Interviewer: How does a small protein grip a helix and neighbouring strands where aromatic and aliphatic side chains lie among glutamines, charges and bare glycines? That is the problem posed by this site on a YCII-related domain-containing protein from Flavobacteriaceae.

The target sequence is: MKEFMFLFRGDNEVWDSKSPEEQQKHMQEWQKWIGEMAQQEKFVGGERLYSHGNTIHPGGTKVTDRPLTEGKELVGGYLVIKANNLGEATEMAKDCPALQWDSYVEVREVWPES

The starting minibinder, 77 residues long, is: SRPLTPEERRRASELADQILEGLLQGRADDPRTRPIIAEFIEVVSRGDVADDRRIDRVLQALRFLSHLPPWLRKYFQ

Co-folded model of the target and the binder:
């Protein structure tokens, strides 16, 4: 199987604006989604990212004290999963709980290791 | 690091199956599941588990999910 990266984009402020009960329900949806992929041996791993960072511009001398993108385009985390093709990976991504919270899931094929 | 012993591997696999069942039901945060997760993390910390896909994928799922609840995060510091 090939590997695909899910890039989670969106405003982290939506999470912080929710009640503890809503956050717990959302976490339960994440558990189910991750658990289903893990049960099928398709879950590889992933990380969440802080919203702060730096951007080094072309040429290497200019640094801005923020990520290159903001708001709905900011990458807040990623997953790597196994799927046979982009279509299958896309169908898997449609069940992502983040989509209920005004967030995006971008699906990209990972270059093979060897 | 060393591979897990056969007994450690058997125990980690049993715990991984229980954790996976909890994830599928959205109940990994249940008080009954927390001791199971704690034992799993302790057992897998004794050695290298990257060669066991079942154990490793559950560990990686927990690592990713640990960013949400504070009680789980402490195991992945």
């Amino acid at each position: 199987m090939k590997e695909f990266m899910f890039l989670f984009r969106g405003d982290n402020e939506v999470w912080d604006s929710k009640s503890p009960e809503e956050q717990q329900k959302h976490m339960q949806e994440w558990q189910k989604w991750i658990g289903e992929m893990a049960q099928q041996e398709k879950f590889v791993g992933g990380e969440r990212l802080y919203s702060h960072g730096n951007t080094i511009h072309p040429g290497g001398t200019k640094v801005t004290d923020r990520p290159l993108t903001e708001g709905k385009e900011l990458v807040g985390g990623y997953l790597v999963i196994k799927a046979n093709n982009l279509g299958e990976a896309t169908e898997m991504a449609k069940d992502c709980p983040a989509l209920q919270w005004d967030s995006y899931v971008e699906v990209r094929e990972v270059w093979p290791e060897s | 690091s060393r591979p897990l012993t056969p007994e450690e591997r058997r125990r980690a696999s049993e715990l991984a199956d229980q954790i996976l069942e909890g994830l599928l039901q959205g109940r990994a945060d249940d008080p009954r599941t927390r001791p199971i997760i704690a034992e799993f993390i302790e057992v897998v910390s004794r050695g290298d588990v990257a060669d066991d896909r079942r154990i490793d994928r559950v560990l990686q799922a927990l690592r990713f999910l640990s960013h949400l609840p504070p009680w789980l995060r402490k195991y992945f510091q």

Designer: Every structure and binding effect here is computed rather than measured. Each trial alters the incumbent, the best design so far, and is compared with it.

Interviewer: What is the expected outcome of G26→L in the binder?

Designer: G26 sits in the loop after helix 1, grazing target Q28, Q31 and K32. Binding is probably greatly diminished. No reliable bound arrangement emerges, so there are no new contacts to read. The turn may need glycine's backbone freedom, or lack room for a side chain.

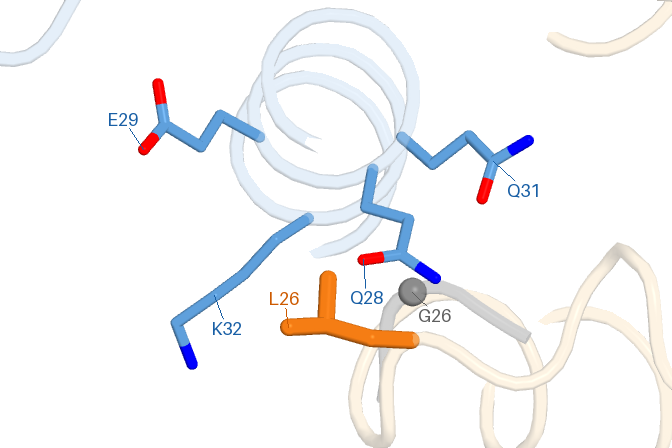
G26→L near target Q28, E29, Q31 and K32, with the old side chain gray, the new one orange and target residues blue. Only one of the repeated predictions is pictured each time, with dashes for its possible hydrogen bonds; the discussion ignores those that don't recur across predictions.

Interviewer: Does L24→I make it bind better?

Designer: L24, on helix 1, rests against target G35, E36 and Q39. No, predicted binding stays about the same. Isoleucine meets the same residues, suggesting that either hydrophobic shape can cover this patch. The incumbent keeps leucine.

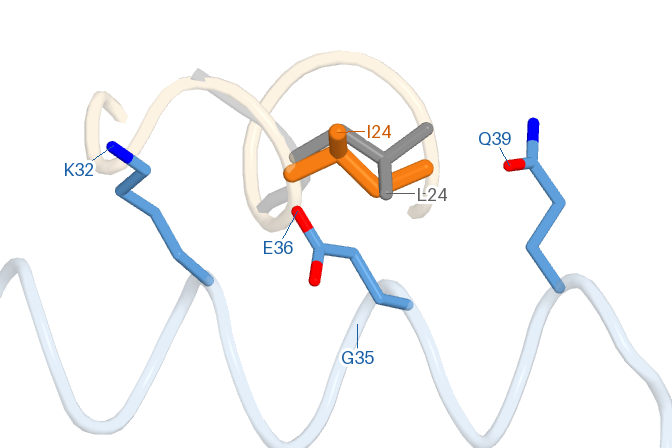
L24→I beside target K32, G35, E36 and Q39.

Interviewer: Rate G26→D, R57→H and L68→K together: positive, negative or null for affinity?

Designer: G26 is that loop glycine. On helix 3, R57 forms a salt bridge with target E41 and a hydrogen bond to the backbone of target A38, while L68 touches target W15 and M27. Strongly negative, most likely. The model finds no convincing complex. Losing glycine could be enough, but the three effects cannot be separated.

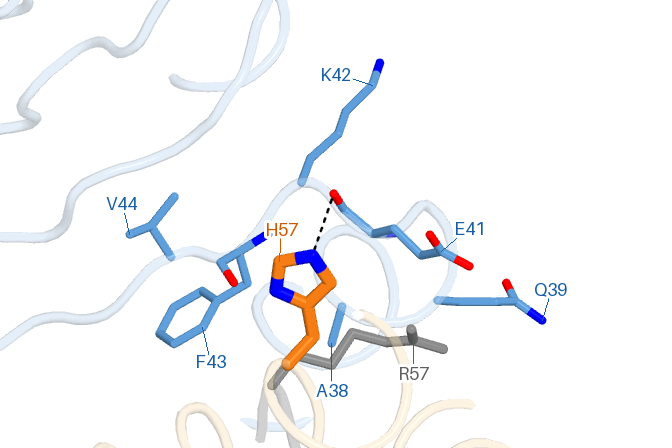
R57→H with target A38, Q39, E41, K42, F43 and V44.

Interviewer: In the model, do L20→F, L23→Q and D29→E tighten or loosen the complex?

Designer: On helix 1, L20 covers target G35 and Q39, and L23 covers target Q31 and G35. The loop's D29 meets target M27. The modelled complex loosens greatly, with no dependable placement left. A polar group at 23 or extra bulk at 20 might spoil the close fit between helices, though neither is isolated.

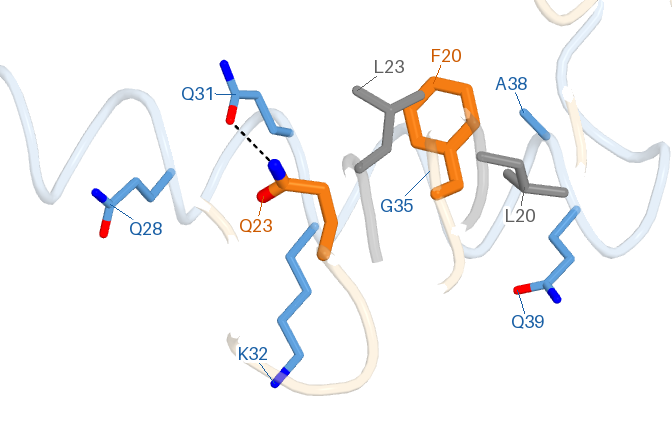
L20→F and L23→Q facing target Q28, Q31, K32, G35, A38 and Q39.

Interviewer: Is binding impaired by G26→K, R53→M and L65→N?

Designer: G26 skims the target helix. On helix 3, R53 lies near the like charge of target K82, and L65 nestles against target W30, Q31 and I34. Yes, predicted binding is severely impaired, and the binder's position becomes uncertain. Glycine is lost again, and asparagine is plausibly too polar for that hydrophobic patch.

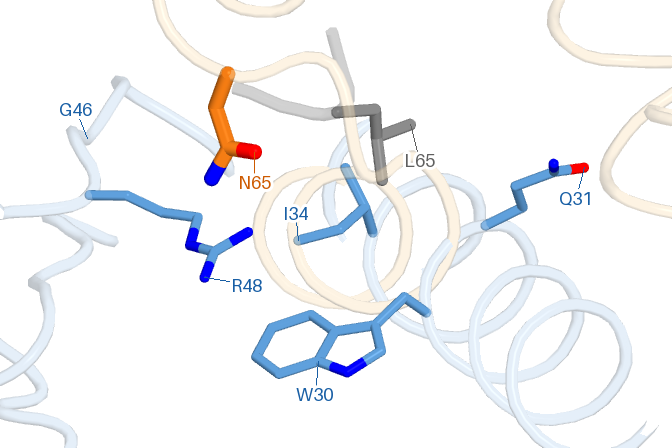
L65→N, with the variant laid onto the earlier design's pose, near target W30, Q31, I34, G46 and R48.

Interviewer: What should we expect from L65→S alone?

Designer: This replaces the same leucine against target W30, Q31 and I34. Probably diminished binding. Serine only brushes target I34, and binder R57 trades its salt bridge for other contacts. The likely cost is lost hydrophobic cover, which a short polar side chain cannot supply.

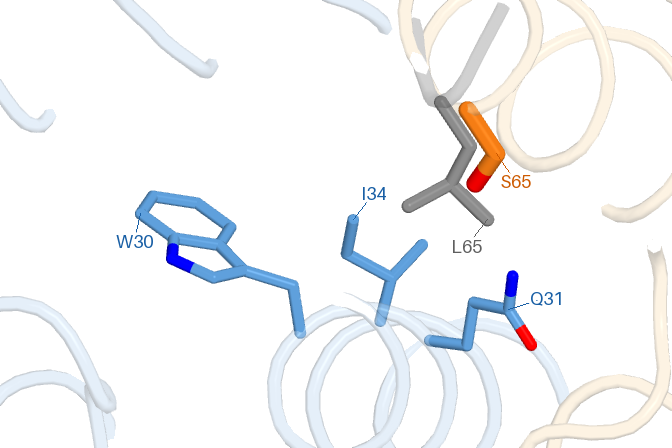
L65→S beside target W30, Q31 and I34.

Interviewer: Does L23→T improve binding?

Designer: L23 lies on target Q31 and G35, and its backbone hydrogen-bonds to that of target K32. No, it is predicted to bind far worse. Threonine keeps the packing partners but loses that bond, and another goes between binder R27 and target Q31. Being shorter and branched near the backbone, threonine may unsettle the helix end and adjoining loop.

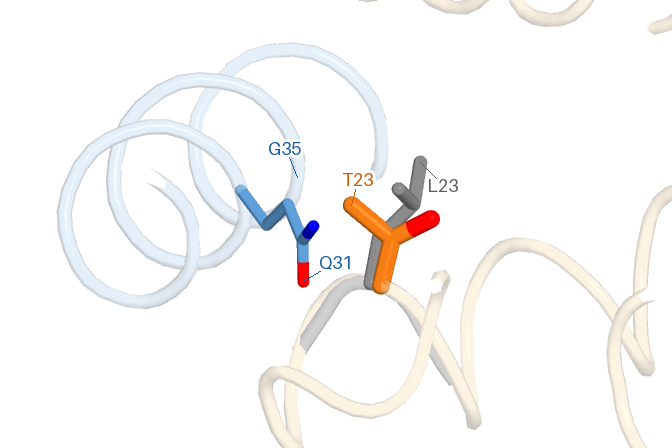
L23→T against target Q31 and G35.

Interviewer: How do you rate P35→A, A50→S and F64→W for affinity?

Designer: Binder P35, in helix 2, and A50, in a loop, make no lasting target contact. F64, on helix 3, sits among target W30, I34, G46, E47 and L79. Null, most likely. Tryptophan also reaches target F8, F43 and Y78, so the pocket seems to accept a larger ring, with no net benefit in this combination. The starting design remains the incumbent.

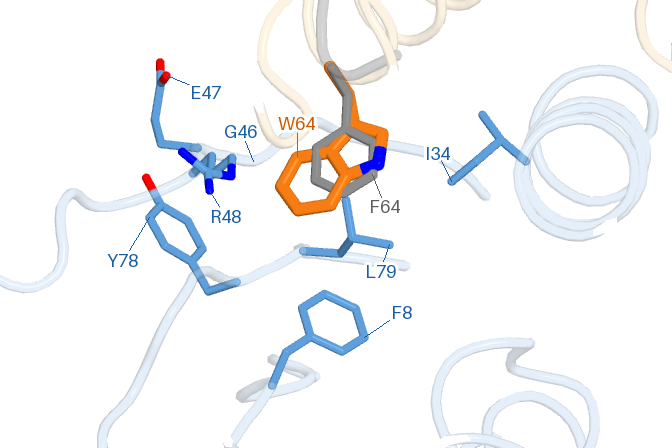
F64→W among target F8, I34, G46, E47, R48, Y78 and L79.

Interviewer: Does P69→M tighten or loosen the modelled complex?

Designer: P69, in the loop after helix 3, touches target M27. The change tightens the modelled complex. Methionine keeps that contact and extends to target Q31, while binder R53 is no longer close to target K82. A longer, flexible side chain may fit this surface better, or removing proline may free the backbone. This becomes the incumbent.

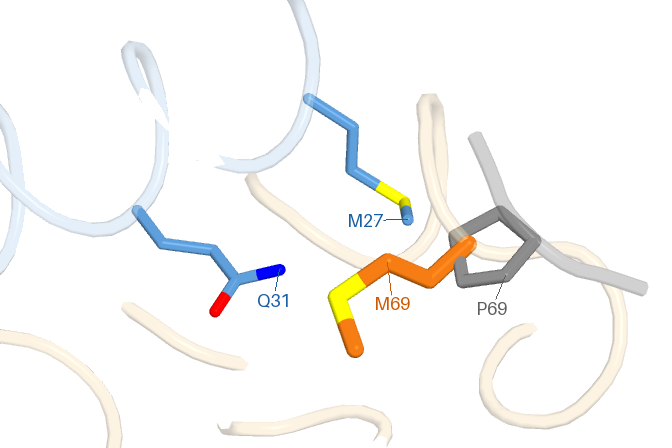
P69→M beside target M27 and Q31.

Interviewer: Is binding impaired by L65→M?

Designer: L65 still contacts target W30, Q31 and I34. No, predicted binding is roughly preserved. Methionine keeps those partners, which, set beside the serine result, suggests that hydrophobic bulk matters more than exact shape. The incumbent stands.

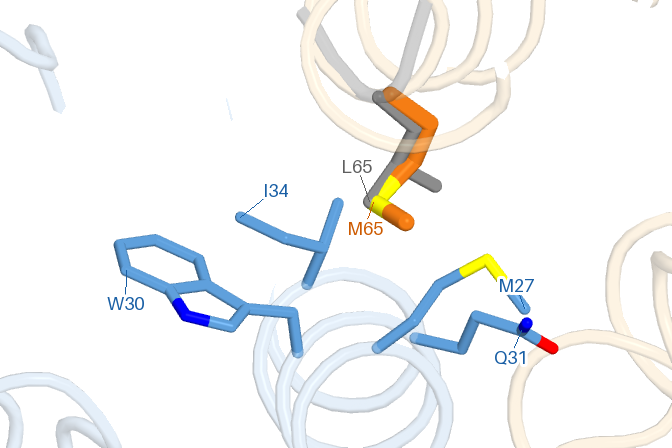
L65→M with target M27, W30, Q31 and I34.

Interviewer: What is the expected outcome of R57→W?

Designer: In the incumbent, R57 lies along target E41 and V44, near target K82, and hydrogen-bonds to the backbone of target F43. Binding probably weakens. Tryptophan retains only the contact with target E41. Its rigid ring presumably cannot match arginine's reach and hydrogen bonding at this polar edge, so arginine stays.

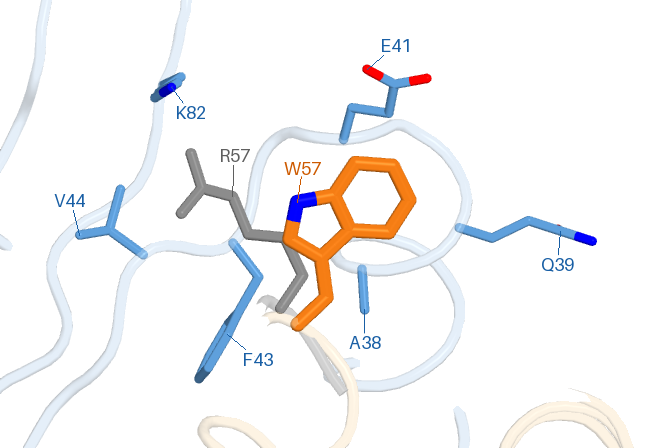
R57→W near target A38, Q39, E41, F43, V44 and K82.

Interviewer: Do G22→A, L23→F and L65→M make it bind better?

Designer: G22, on helix 1, just grazes target Q31. L23 covers target Q31 and G35, and L65 meets target W30, Q31 and I34. Yes, predicted binding goes up, and all three enter the incumbent. F23 keeps leucine's partners and backbone bond while adding target I34. A22 still hardly touches the target, and M65 now leans only on target W30. Since L65→M alone is about neutral, the ring's extra hydrophobic reach is a plausible cause, but alanine may also steady the helix, and their shares are unresolved.

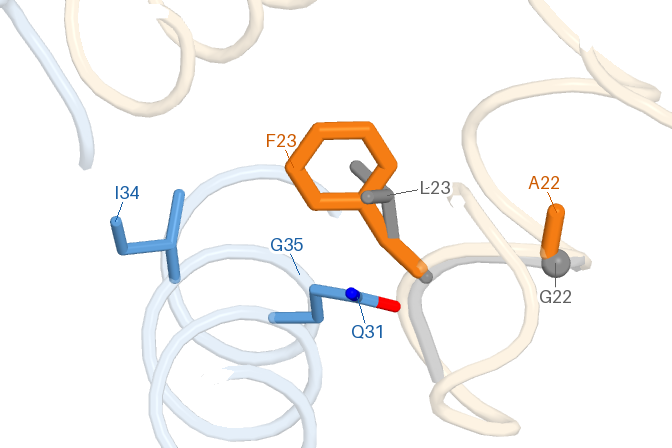
L23→F and G22→A facing target Q31, I34 and G35.

Interviewer: Is R46→Q positive, negative or null for affinity?

Designer: R46 is on helix 2, with no persistent target contact. Null, most likely. Glutamine makes none either, so this charge seems to matter little to the interface. The change is not kept.

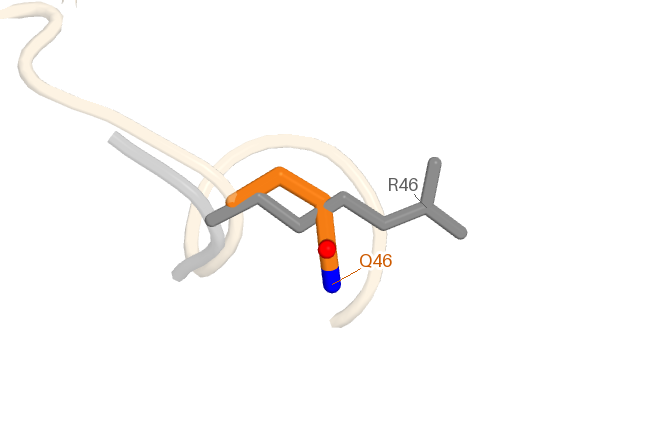
R46→Q, with no target residue close enough to be drawn.

Interviewer: Do L24→V, A28→Q and A61→L tighten or loosen things?

Designer: L24 spans target G35, E36 and Q39. The loop's A28 touches target Q31 and bonds to it through its backbone, while A61, on helix 3, skims target I34 and F43. The computed complex loosens greatly. V24 keeps only target Q39, Q28 hydrogen-bonds to target Q31, and L61 presses on target I34, A38 and F43. Binder L20 changes partners, and F23 loses its backbone bond. Bulk at 61 might wedge the helices apart, or valine might be too short. Either way, the added contacts do not appear to compensate.

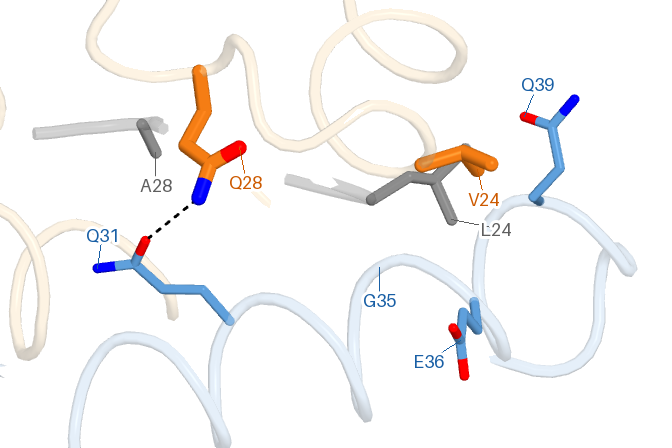
L24→V and A28→Q near target Q31, G35, E36 and Q39.

Interviewer: Is binding impaired by L24→N, A61→W and L68→I?

Designer: L24 and A61 have the contacts just described, and L68 now rests on target W30. Yes, it is expected to be badly impaired, and no trustworthy complex emerges. Asparagine could sacrifice hydrophobic cover and tryptophan could crowd the interface. Positions 24 and 61 again change together, so neither can take the blame alone.

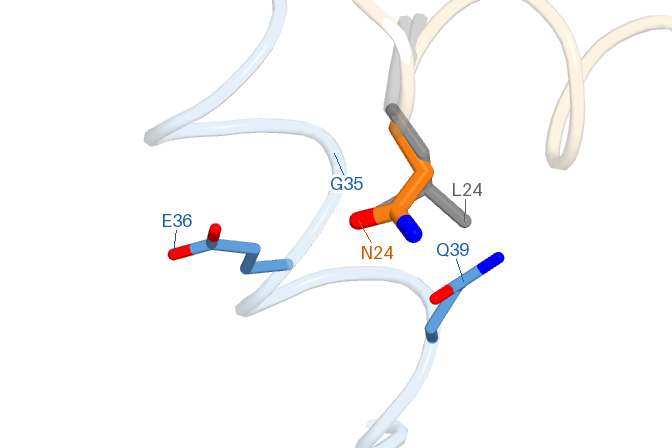
L24→N beside target G35, E36 and Q39.

Interviewer: What outcome is expected from Q25→E, M65→Y and L68→F?

Designer: Q25, on helix 1, lightly touches target K32, while M65 and L68 both lie against target W30. Probably diminished binding, so the incumbent stays. E25 still only grazes target K32, despite the opposite charge. Y65 meets target M27 and hydrogen-bonds to target Q31, and F68 meets target M27 and R48. Neither ring settles on target W30, which may explain the loss.

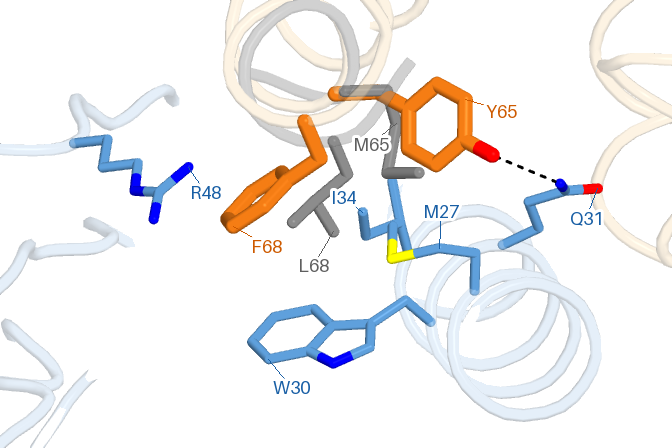
M65→Y and L68→F among target M27, W30, Q31, I34 and R48.

Interviewer: Which design is best overall?

Designer: The one carrying G22→A, L23→F, L65→M and P69→M. It is predicted to bind far better than the start, with a confidently modelled interface.

Its sequence is: SRPLTPEERRRASELADQILEAFLQGRADDPRTRPIIAEFIEVVSRGDVADDRRIDRVLQALRFMSHLMPWLRKYFQ

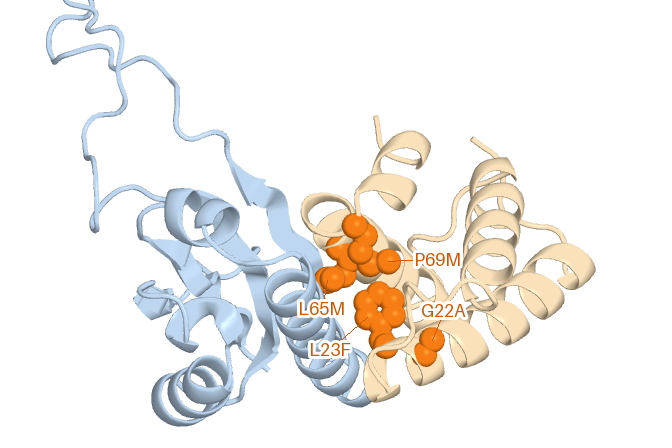
The whole final complex, with the target pale blue, the binder pale orange and side chains that differ from the start as orange spheres.

Interviewer: What does this target want from a binder?

Designer: The predictions favor hydrophobic cover from two helices. On helix 1, binder L20, F23 and L24 surround target G35, whose lack of a side chain allows a close approach, and isoleucine also serves at 24. On helix 3, an aromatic at 64 fills the pocket around target W30, I34 and L79. Leucine or methionine at 65 and leucine at 68 cover target W30, and just beyond them methionine at 69 suits target M27.

Polar contacts edge this core. The binder's backbone at 23, 27 and 28 bonds to target K32 and Q31, its H67 bonds to target E47 and R48, and its R53 pairs with target E41.

The predictions also favor keeping glycine at 26 and avoiding threonine at 23, serine at 65 and tryptophan at 57. More tentatively, since the evidence comes from combined changes, they favor a small residue at 61 and flexible hydrophobic chains over rings at 65 and 68.